# Antibody substitutions against a Pseudomonas colicin immunity domain-containing protein

Target, a colicin immunity domain-containing protein from Pseudomonas (possibly one domain of it): MNSPCVEYRDLMWKYLSGELSVLAFQMSYIDKFKGERRALDEDVFLLLDELFGDADAYTEDEGLLMEDSEFYLDEQRFKEKVKYVFDKLRLKTG

Starting Fv, with heavy (HC) and light (LC) chains each numbered sequentially: VH: EVQLQQSGAELVKPGASVKLSCTASGFDLYSSYVHWVKQRPEQGLEWIGRIKPFFGLTKYDPKFQGKATITADTSSNTAYLQLSSLTSEDTAVYYCARGRHLNYWGQGTTLTVSS VL: DIVLTQSQKFMSTSVGDRVSVTCKASQNVKNFLAWYQQKPGQSPKALIYSADNRHSGVPDRFTGSGSGTDFTLTISNVQSEDLAEYFCQQSKVGPFTFGGGTKLEIK

A model of the two together, with the target as the first chain:
């Protein structure tokens, strides 16, 4: 049985382990969260929703990064947040 | 349940400073974006700035540079907006809001600056 | 700053109707455009993010569309509880900016 937590945790692990590129992860995560219809625990939803915002802010466009480097995320900062959320979900799934 | 509980209404004199608070429950402020927004009937909604405690980043609208200071205390799960050198132009309702998409809003704090 | 213009300040409609609220940006904001609802005496409530995505719990009669500079919030099958002011907001470039609002009256 795959709970929502396990599914999102495993997707994040594919990125953190190097199986997925940052762009492949970004696309997959955004599509998965936008299509999410299940009743999630509220704390899980809020973690995933915040990471969705970070995924949406990730860019390789140097113009956007120069324009608002504190709003747009480069890969280093995005990966730090993915690791944080992964660790939180791992604690909930044992 | 998720709540952003803002501090109560303030009545202050011109020239003073005030510090408004926004306490989160049901989620960890550390991992969130917290925005502050000013609302006046004739000027609508104005974004003041945001803090992202996870990254140690704070950004302001240039119009509020020097007027506003946004901070967070992650141990108390509370964000703050300090406004200095108050004038009648600072009379407004101030909201805190969570997330990149401002998807959760506090109830607002009414600030009245009057002599 | 990116200026968002909501050309209609007031709109009047009836229950069951379909209405469209428009928002025009002074610069290309791609899909970084959101819609908020504010009922009298209440704080704003998020409706739409990234131009066309509904937030959780928002009825499907609210639909966002558009990209670039021209955006629309469509409310189908208008209900009496939709009496509110509607704001667009851009998040492509700081400072974030809001439209001037459109007040929807239900007859």
């Amino acid at each position: 049985m795959n709970s929502p937590c396990v599914e999102y945790r495993d997707l994040m692990w594919k990125y953190l382990s190097g199986e997925l590129s940052v762009l492949a992860f970004q696309m997959s995560y955004i599509d998965k969260f936008k299509g999410e219809r299940r009743a999630l625990d509220e704390d899980v939803f809020l973690l995933l929703d915040e990471l969705f915002g970070d995924a949406d802010a990730y860019t390789e466009d140097e113009g956007l990064l120069m324009e608002d480097s504190e709003f747009y995320l480069d890969e280093q900062r995005f990966k730090e947040k993915v690791k944080y959320v992964f660790d939180k979900l791992r604690l909930k799934t044992g | 349940e998720v709540q952003l509980q803002q501090s109560g209404a303030e009545l202050v004199k011109p020239g003073a400073s005030v510090k408004l608070s926004c306490t989160a429950s049901g989620f960890d402020l550390y991992s969130s974006y917290v925005h502050w927004v000013k609302q006046r009937p004739e000027q609508g909604l104005e974004w003041i700035g945001r803090i992202k405690p996870f990254f140690g980043l704070t950004k302001y609208d240039p119009k509020f540079q020097g007027k506003a200071t946004i901070t967070a205390d992650t141990s108390s799960n509370t964000a703050y907006l300090q406004l200095s050198s108050l004038t009648s132009e600072d009379t407004a309702v101030y909201y805190c809001a969570r997330g990149r998409h401002l998807n959760y809003w506090g109830q607002g704090t009414t600030l009245t600056v009057s002599s | 700053d990116i200026v968002l213009t909501q050309s209609q300040k007031f709109m009047s409609t009836s229950v069951g109707d379909r209405v469209s609220v428009t928002c025009k940006a002074s610069q290309n904001v791609k899909n970084f455009l959101a819609w908020y609802q504010q009922k009298p005496g209440q704080s704003p409530k998020a409706l739409i993010y990234s131009a066309d995505n509904r937030h959780s719990g928002v009825p499907d009669r609210f639909t966002g569309s558009g990209s670039g500079t021209d955006f629309t919030l469509t409310i189908s099958n208008v209900q009496s509880e939709d009496l509110a002011e509607y704001f667009c907001q851009q998040s492509k470039v700081g400072p974030f900016t809001f439209g001037g609002g459109t007040k929807l009256e239900i007859k």

All structures and binding effects here came from computation rather than experiment.

1. HC Ser31→Arg/HC Phe54→Gly/LC Phe96→Arg. The serine hydrogen-bonded through its backbone to target Lys81, HC Phe54 lay against target Glu80, Lys81 and Tyr84, and LC Phe96 met target Phe71. The mutant was predicted to bind far more weakly than the start, the initial working design. Its pose was uncertain, but losing both aromatic rings probably hurt.

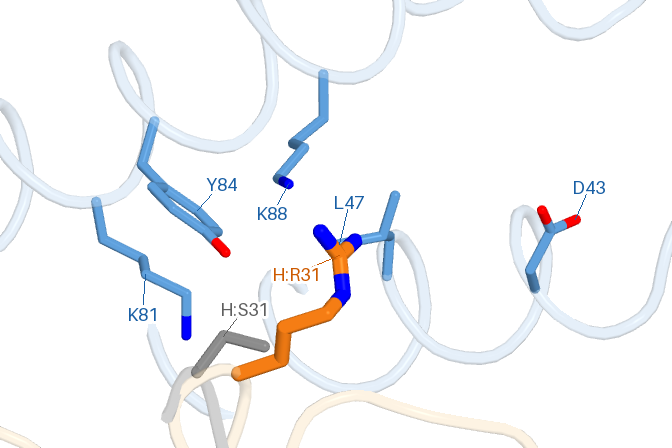
HC Ser31→Arg overlaid on the earlier pose (old side chain gray, new orange), with target Lys81 and Tyr84 (blue). Each close-up shows one of several predicted models, with close polar atoms joined by dashes; the text goes by what most predictions agree on, which may be fewer bonds.

2. HC Ser32→Arg/HC Tyr104→Trp/LC Ser50→Asp. The serines grazed target Glu50 and Asp56, respectively, and the tyrosine rested on target Leu46. These substitutions were predicted to impair binding severely. No reliable pose emerged; crowding, or repulsion from target Asp56, may have contributed.

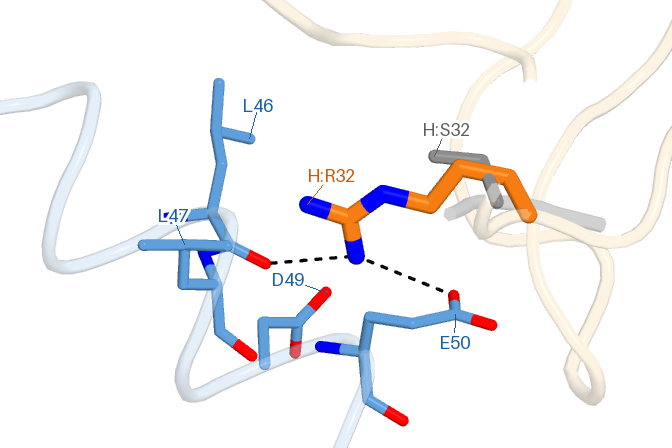
HC Ser32→Arg with target Leu46, Asp49 and Glu50.

3. HC Tyr30→Phe/HC Phe55→Gln/LC Asn53→Gln. The tyrosine contacted target Tyr84, the phenylalanine covered target Leu73 and Arg77, and the asparagine hydrogen-bonded to target Lys34. Much weaker binding was predicted. The model was too uncertain to show why, though exchanging a ring for polar glutamine was the largest chemical change.

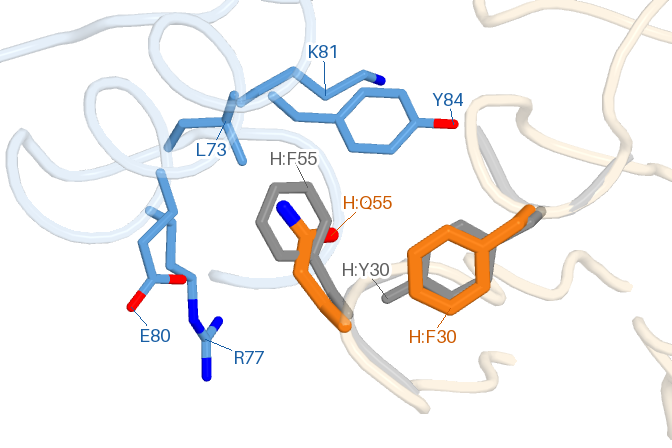
HC Tyr30→Phe/HC Phe55→Gln with target Leu73, Arg77 and Tyr84.

4. HC Lys52→Tyr/HC Leu57→Thr/HC His101→Tyr. The lysine paired with target Glu50 but sat near target Lys81. The leucine touched target Glu70 and Arg77, and the histidine target Phe52. This mutant was predicted to bind more tightly and became the working design. HC Tyr52 hydrogen-bonded to target Asp54 and Lys81, and HC Tyr101 to target Asp56, while the threonine made little contact. Relieved charge repulsion and the new hydrogen bonds plausibly helped.

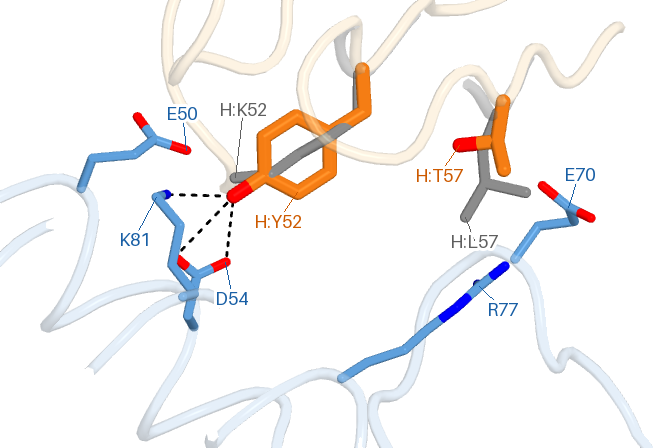
HC Lys52→Tyr/HC Leu57→Thr with target Glu50, Asp54, Glu70 and Lys81.

5. HC Ser32→Asp replaced a CDR-H1 residue that only brushed target Glu50. Predicted binding hardly changed, so serine stayed. The aspartate pressed against that like-charged glutamate, a cost perhaps offset by a new hydrogen bond from HC Ser31 to the same residue.

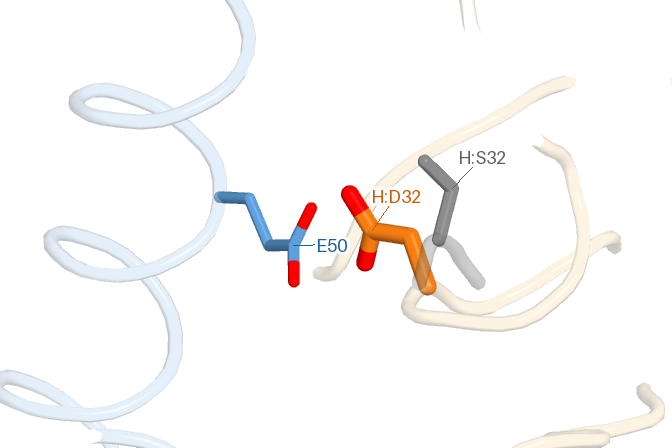
HC Ser32→Asp with target Glu50.

6. HC Asp28→Glu/HC Tyr33→Phe/HC Thr57→Asn. The aspartate lightly touched target Tyr84, the tyrosine target Glu50 and Asp54, and the threonine target Glu70 and Arg77. The mutant was predicted to bind about equally well and was set aside. HC Glu28 reached target Tyr84 and Lys88, HC Phe33 met target Phe71, and HC Asn57 met target Glu70. These added contacts apparently brought no net benefit.

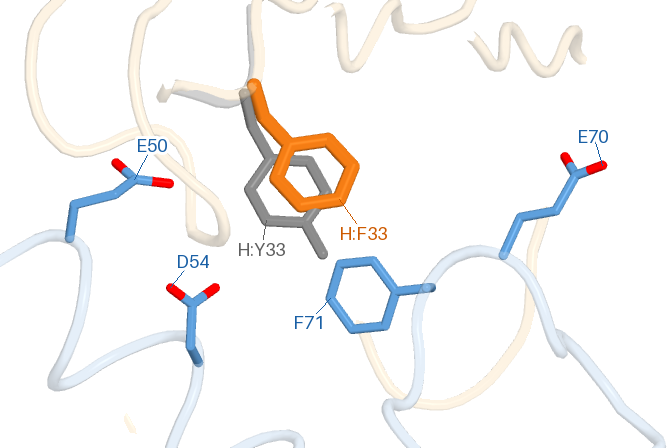
HC Tyr33→Phe with target Glu50, Asp54, Glu70 and Phe71.

7. HC Thr58→Ile/LC Asn53→Phe/LC Val93→Leu. The threonine skimmed target Glu70, the asparagine hydrogen-bonded to target Lys34, and the valine contacted target Glu67. The combination was predicted to improve binding, and all three entered the working design. LC Phe53 settled against target Phe33, Lys34 and Phe52, LC Leu93 extended to target Asp68, and the isoleucine remained peripheral. Covering the aromatic patch likely helped, although that substitution was not tested alone.

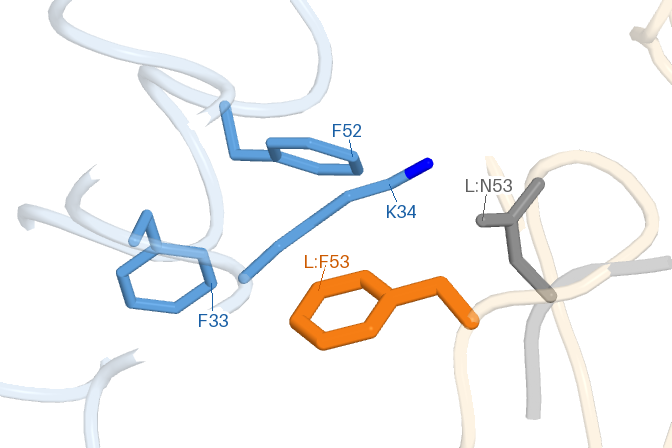
LC Asn53→Phe with target Phe33, Lys34 and Phe52.

8. HC Phe54→Leu/LC Phe53→Leu/LC Ser56→Asn. HC Phe54 lay along target Glu80, Lys81 and Tyr84, LC Phe53 covered the aromatic patch, and the serine touched target Phe45. The mutant was predicted to bind more weakly. Both new LC residues kept the same partners, but HC Leu54 only grazed target Lys81, suggesting that this helix suited a broad ring.

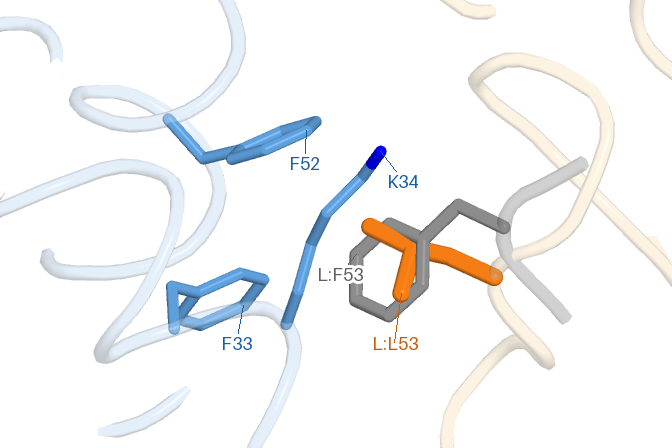
LC Phe53→Leu with target Phe33, Lys34 and Phe52.

9. LC Asp52→Tyr/LC Phe53→Gln/LC Leu93→Gln. The aspartate formed a salt bridge with target Lys34, the phenylalanine covered the adjoining aromatic patch, and the leucine met target Glu67 and Asp68. Together the substitutions were predicted to impair binding. The tyrosine found no lasting partner, LC Gln53 kept only target Lys34, and LC Gln93 made glancing contacts. Lost charge pairing and packing probably both mattered.

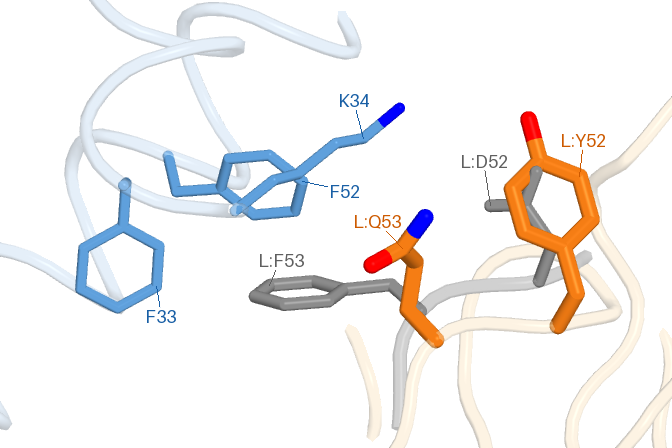
LC Asp52→Tyr/LC Phe53→Gln with target Phe33, Lys34 and Phe52.

10. HC Gly26→Asn altered a residue in faint contact with target Asp43 and Leu46. The prediction was essentially unchanged, and glycine remained. Asparagine merely brushed target Glu42 and Leu46, consistent with a position at the rim.

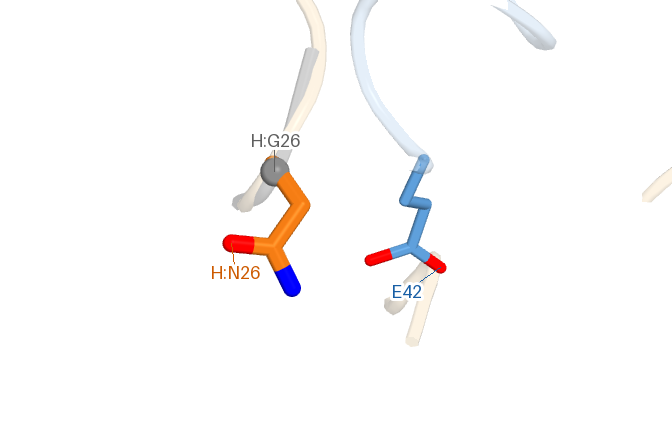
HC Gly26→Asn with target Glu42.

11. HC Ser32→Pro changed the serine that grazed target Glu50. This single substitution was predicted to improve binding and joined the working design. Proline itself added no contact, but HC Ser31 now hydrogen-bonded to target Glu50 and HC Tyr33 to target Glu70. Some interactions disappeared, including the bond between HC Tyr52 and target Asp54. Proline's restricted backbone may have held CDR-H1 in a more useful shape.

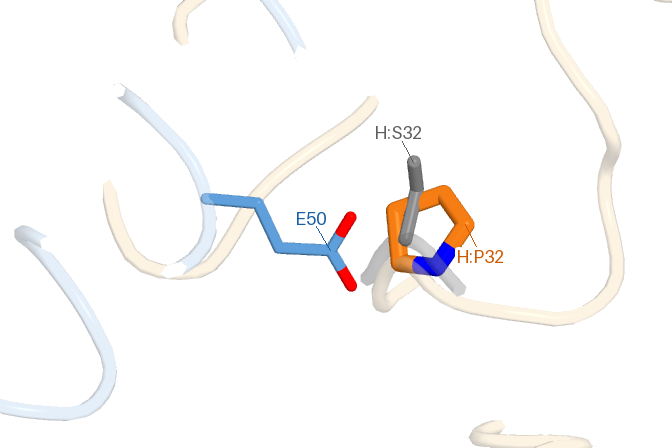
HC Ser32→Pro with target Glu50.

12. HC Tyr33→Phe removed the hydroxyl from a residue that hydrogen-bonded to target Glu70 and leaned on target Phe71. Binding was predicted to stay about the same, and tyrosine was retained. Phenylalanine kept the ring contact, while HC Tyr101 gained packing against target Asp56 and Phe71. The lost hydrogen bonds seemed dispensable or compensated.

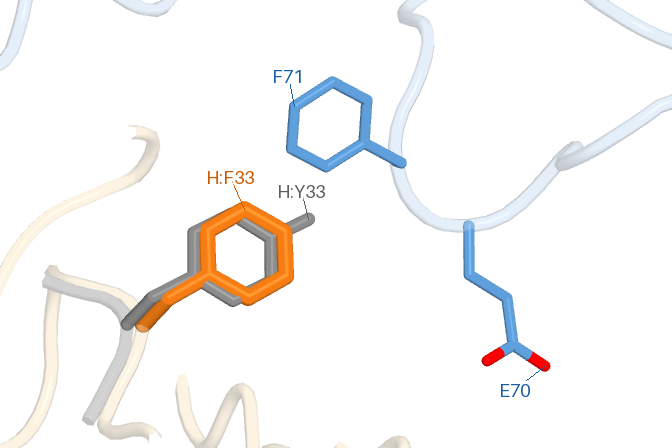
HC Tyr33→Phe with target Glu70 and Phe71.

13. HC Gly26→Tyr/HC Pro32→Ala/HC Arg100→Tyr. Glycine and proline skimmed target Leu46 and Glu50, respectively. The CDR-H3 arginine paired with target Asp54 and contacted target Gly53, Ala57, Phe71 and Leu73. Weaker binding was predicted. The first two positions stayed marginal, while HC Tyr100 gained a backbone hydrogen bond to target Glu50 but lost target Asp54, Phe71 and Leu73. Losing arginine's charge and reach, proline's constraint, or both could explain this.

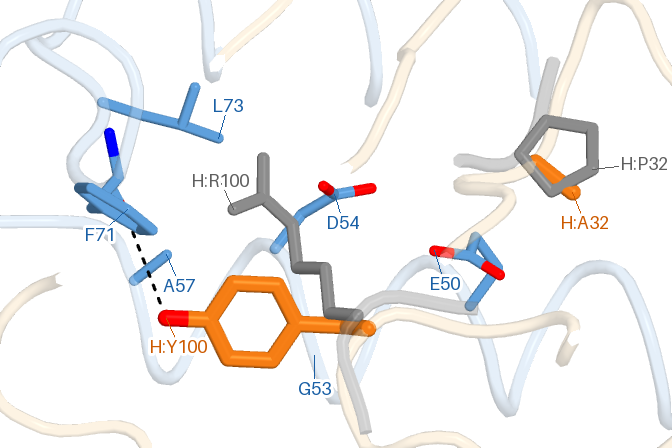
HC Pro32→Ala/HC Arg100→Tyr with target Glu50, Asp54 and Phe71.

14. HC Phe54→Pro/HC Tyr104→Leu/LC Ser91→Gln. The phenylalanine rested on target Glu80, Lys81 and Tyr84, the tyrosine met target Leu46, and the serine brushed target Phe71 and Tyr72. This mutant was predicted to bind far more weakly. Neither new HC residue held a steady contact, and glutamine added none. Removing aromatic packing at two separate sites was the likely cause.

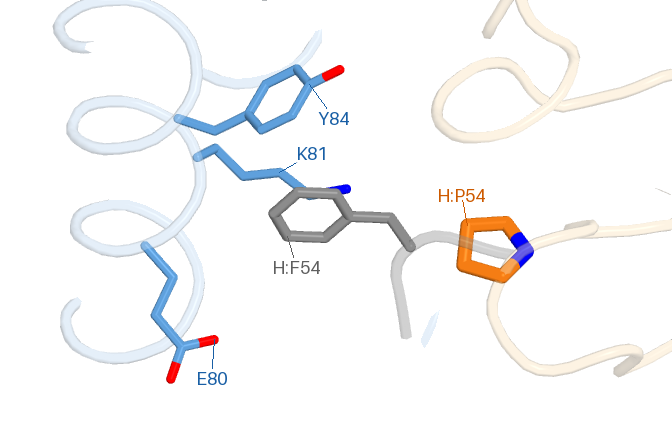
HC Phe54→Pro with target Glu80, Lys81 and Tyr84.

15. HC Pro32→Arg/HC Tyr33→Arg/LC Phe53→Arg. Proline had grazed target Glu50, tyrosine engaged target Glu70 and Phe71, and phenylalanine covered target Phe33, Lys34 and Phe52. The arginines were predicted to impair binding greatly. HC Arg32 reached target Leu46 and Glu50, and HC Arg33 formed salt bridges with target Glu50 and Asp54, but LC Arg53 faced positive target Lys34. Repulsion and the loss of rings and loop constraint presumably outweighed the new pairings.

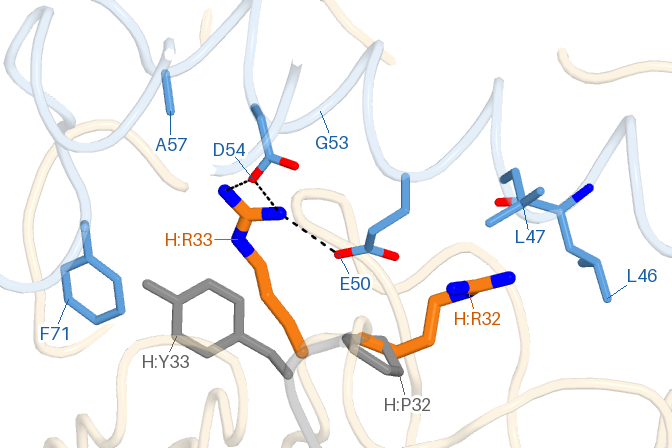
HC Pro32→Arg/HC Tyr33→Arg with target Leu46, Glu50 and Asp54.

16. HC Ser31→Leu/HC Phe54→Trp/HC Arg98→Gly. The serine hydrogen-bonded to target Glu50 and Lys81, the phenylalanine spanned target Glu80, Lys81 and Tyr84, and the arginine touched target Leu46 and paired with target Glu50. The set was predicted to impair binding. Leucine touched only target Tyr84, tryptophan lost target Glu80, and glycine had no stable partner. The missing polar interactions probably contributed.

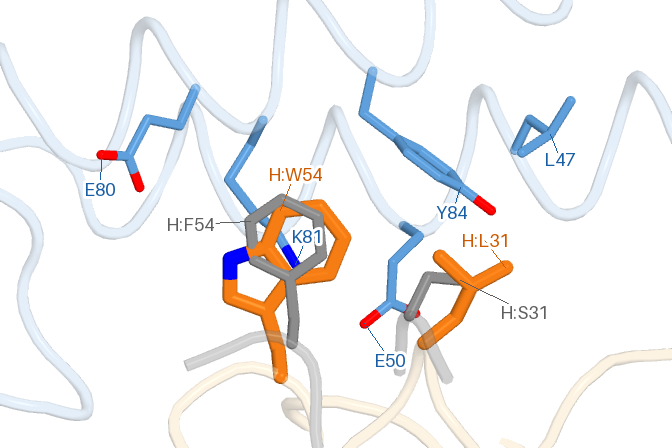
HC Ser31→Leu/HC Phe54→Trp with target Glu50, Lys81 and Tyr84.

The best design was mutant 11, predicted to bind far more tightly than the start. It carried HC Ser32→Pro/HC Lys52→Tyr/HC Leu57→Thr/HC Thr58→Ile/HC His101→Tyr and LC Asn53→Phe/LC Val93→Leu.

Final sequence: VH: EVQLQQSGAELVKPGASVKLSCTASGFDLYSPYVHWVKQRPEQGLEWIGRIYPFFGTIKYDPKFQGKATITADTSSNTAYLQLSSLTSEDTAVYYCARGRYLNYWGQGTTLTVSS VL: DIVLTQSQKFMSTSVGDRVSVTCKASQNVKNFLAWYQQKPGQSPKALIYSADFRHSGVPDRFTGSGSGTDFTLTISNVQSEDLAEYFCQQSKLGPFTFGGGTKLEIK

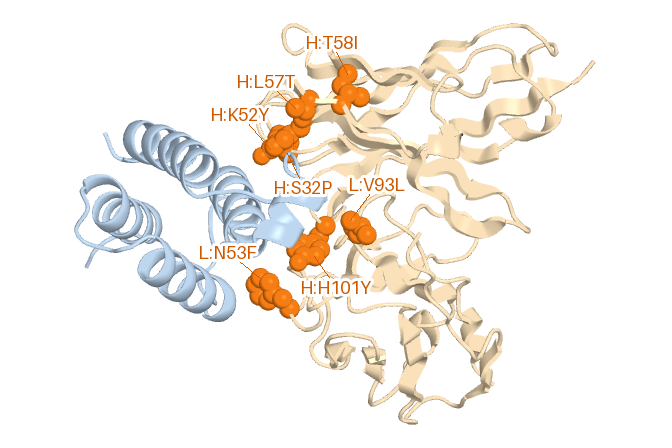
The final complex, with the target pale blue, the binder pale orange and side chains differing from the start as orange spheres.

Against this target, the predictions favored aromatic packing: HC Phe54 beside target Tyr84, LC Phe53 over target Phe33 and Phe52, HC Tyr104 on target Leu46, and LC Phe96 on target Phe71, with either Tyr or Phe at HC 33. They also favored keeping matched charges, with HC Arg98 and HC Arg100 facing target Glu50 and Asp54, and LC Asp52 facing target Lys34. Hydrogen-bonding tyrosines suited HC 52 and HC 101. Proline at HC 32 gave the only gain isolated to one substitution; most other preferences were inferred from combinations.

The predictions argued against replacing those rings with smaller or charged side chains, putting arginine at HC 32, or placing positive charge beside target Lys34 or Lys81, however acidic the rest of the site.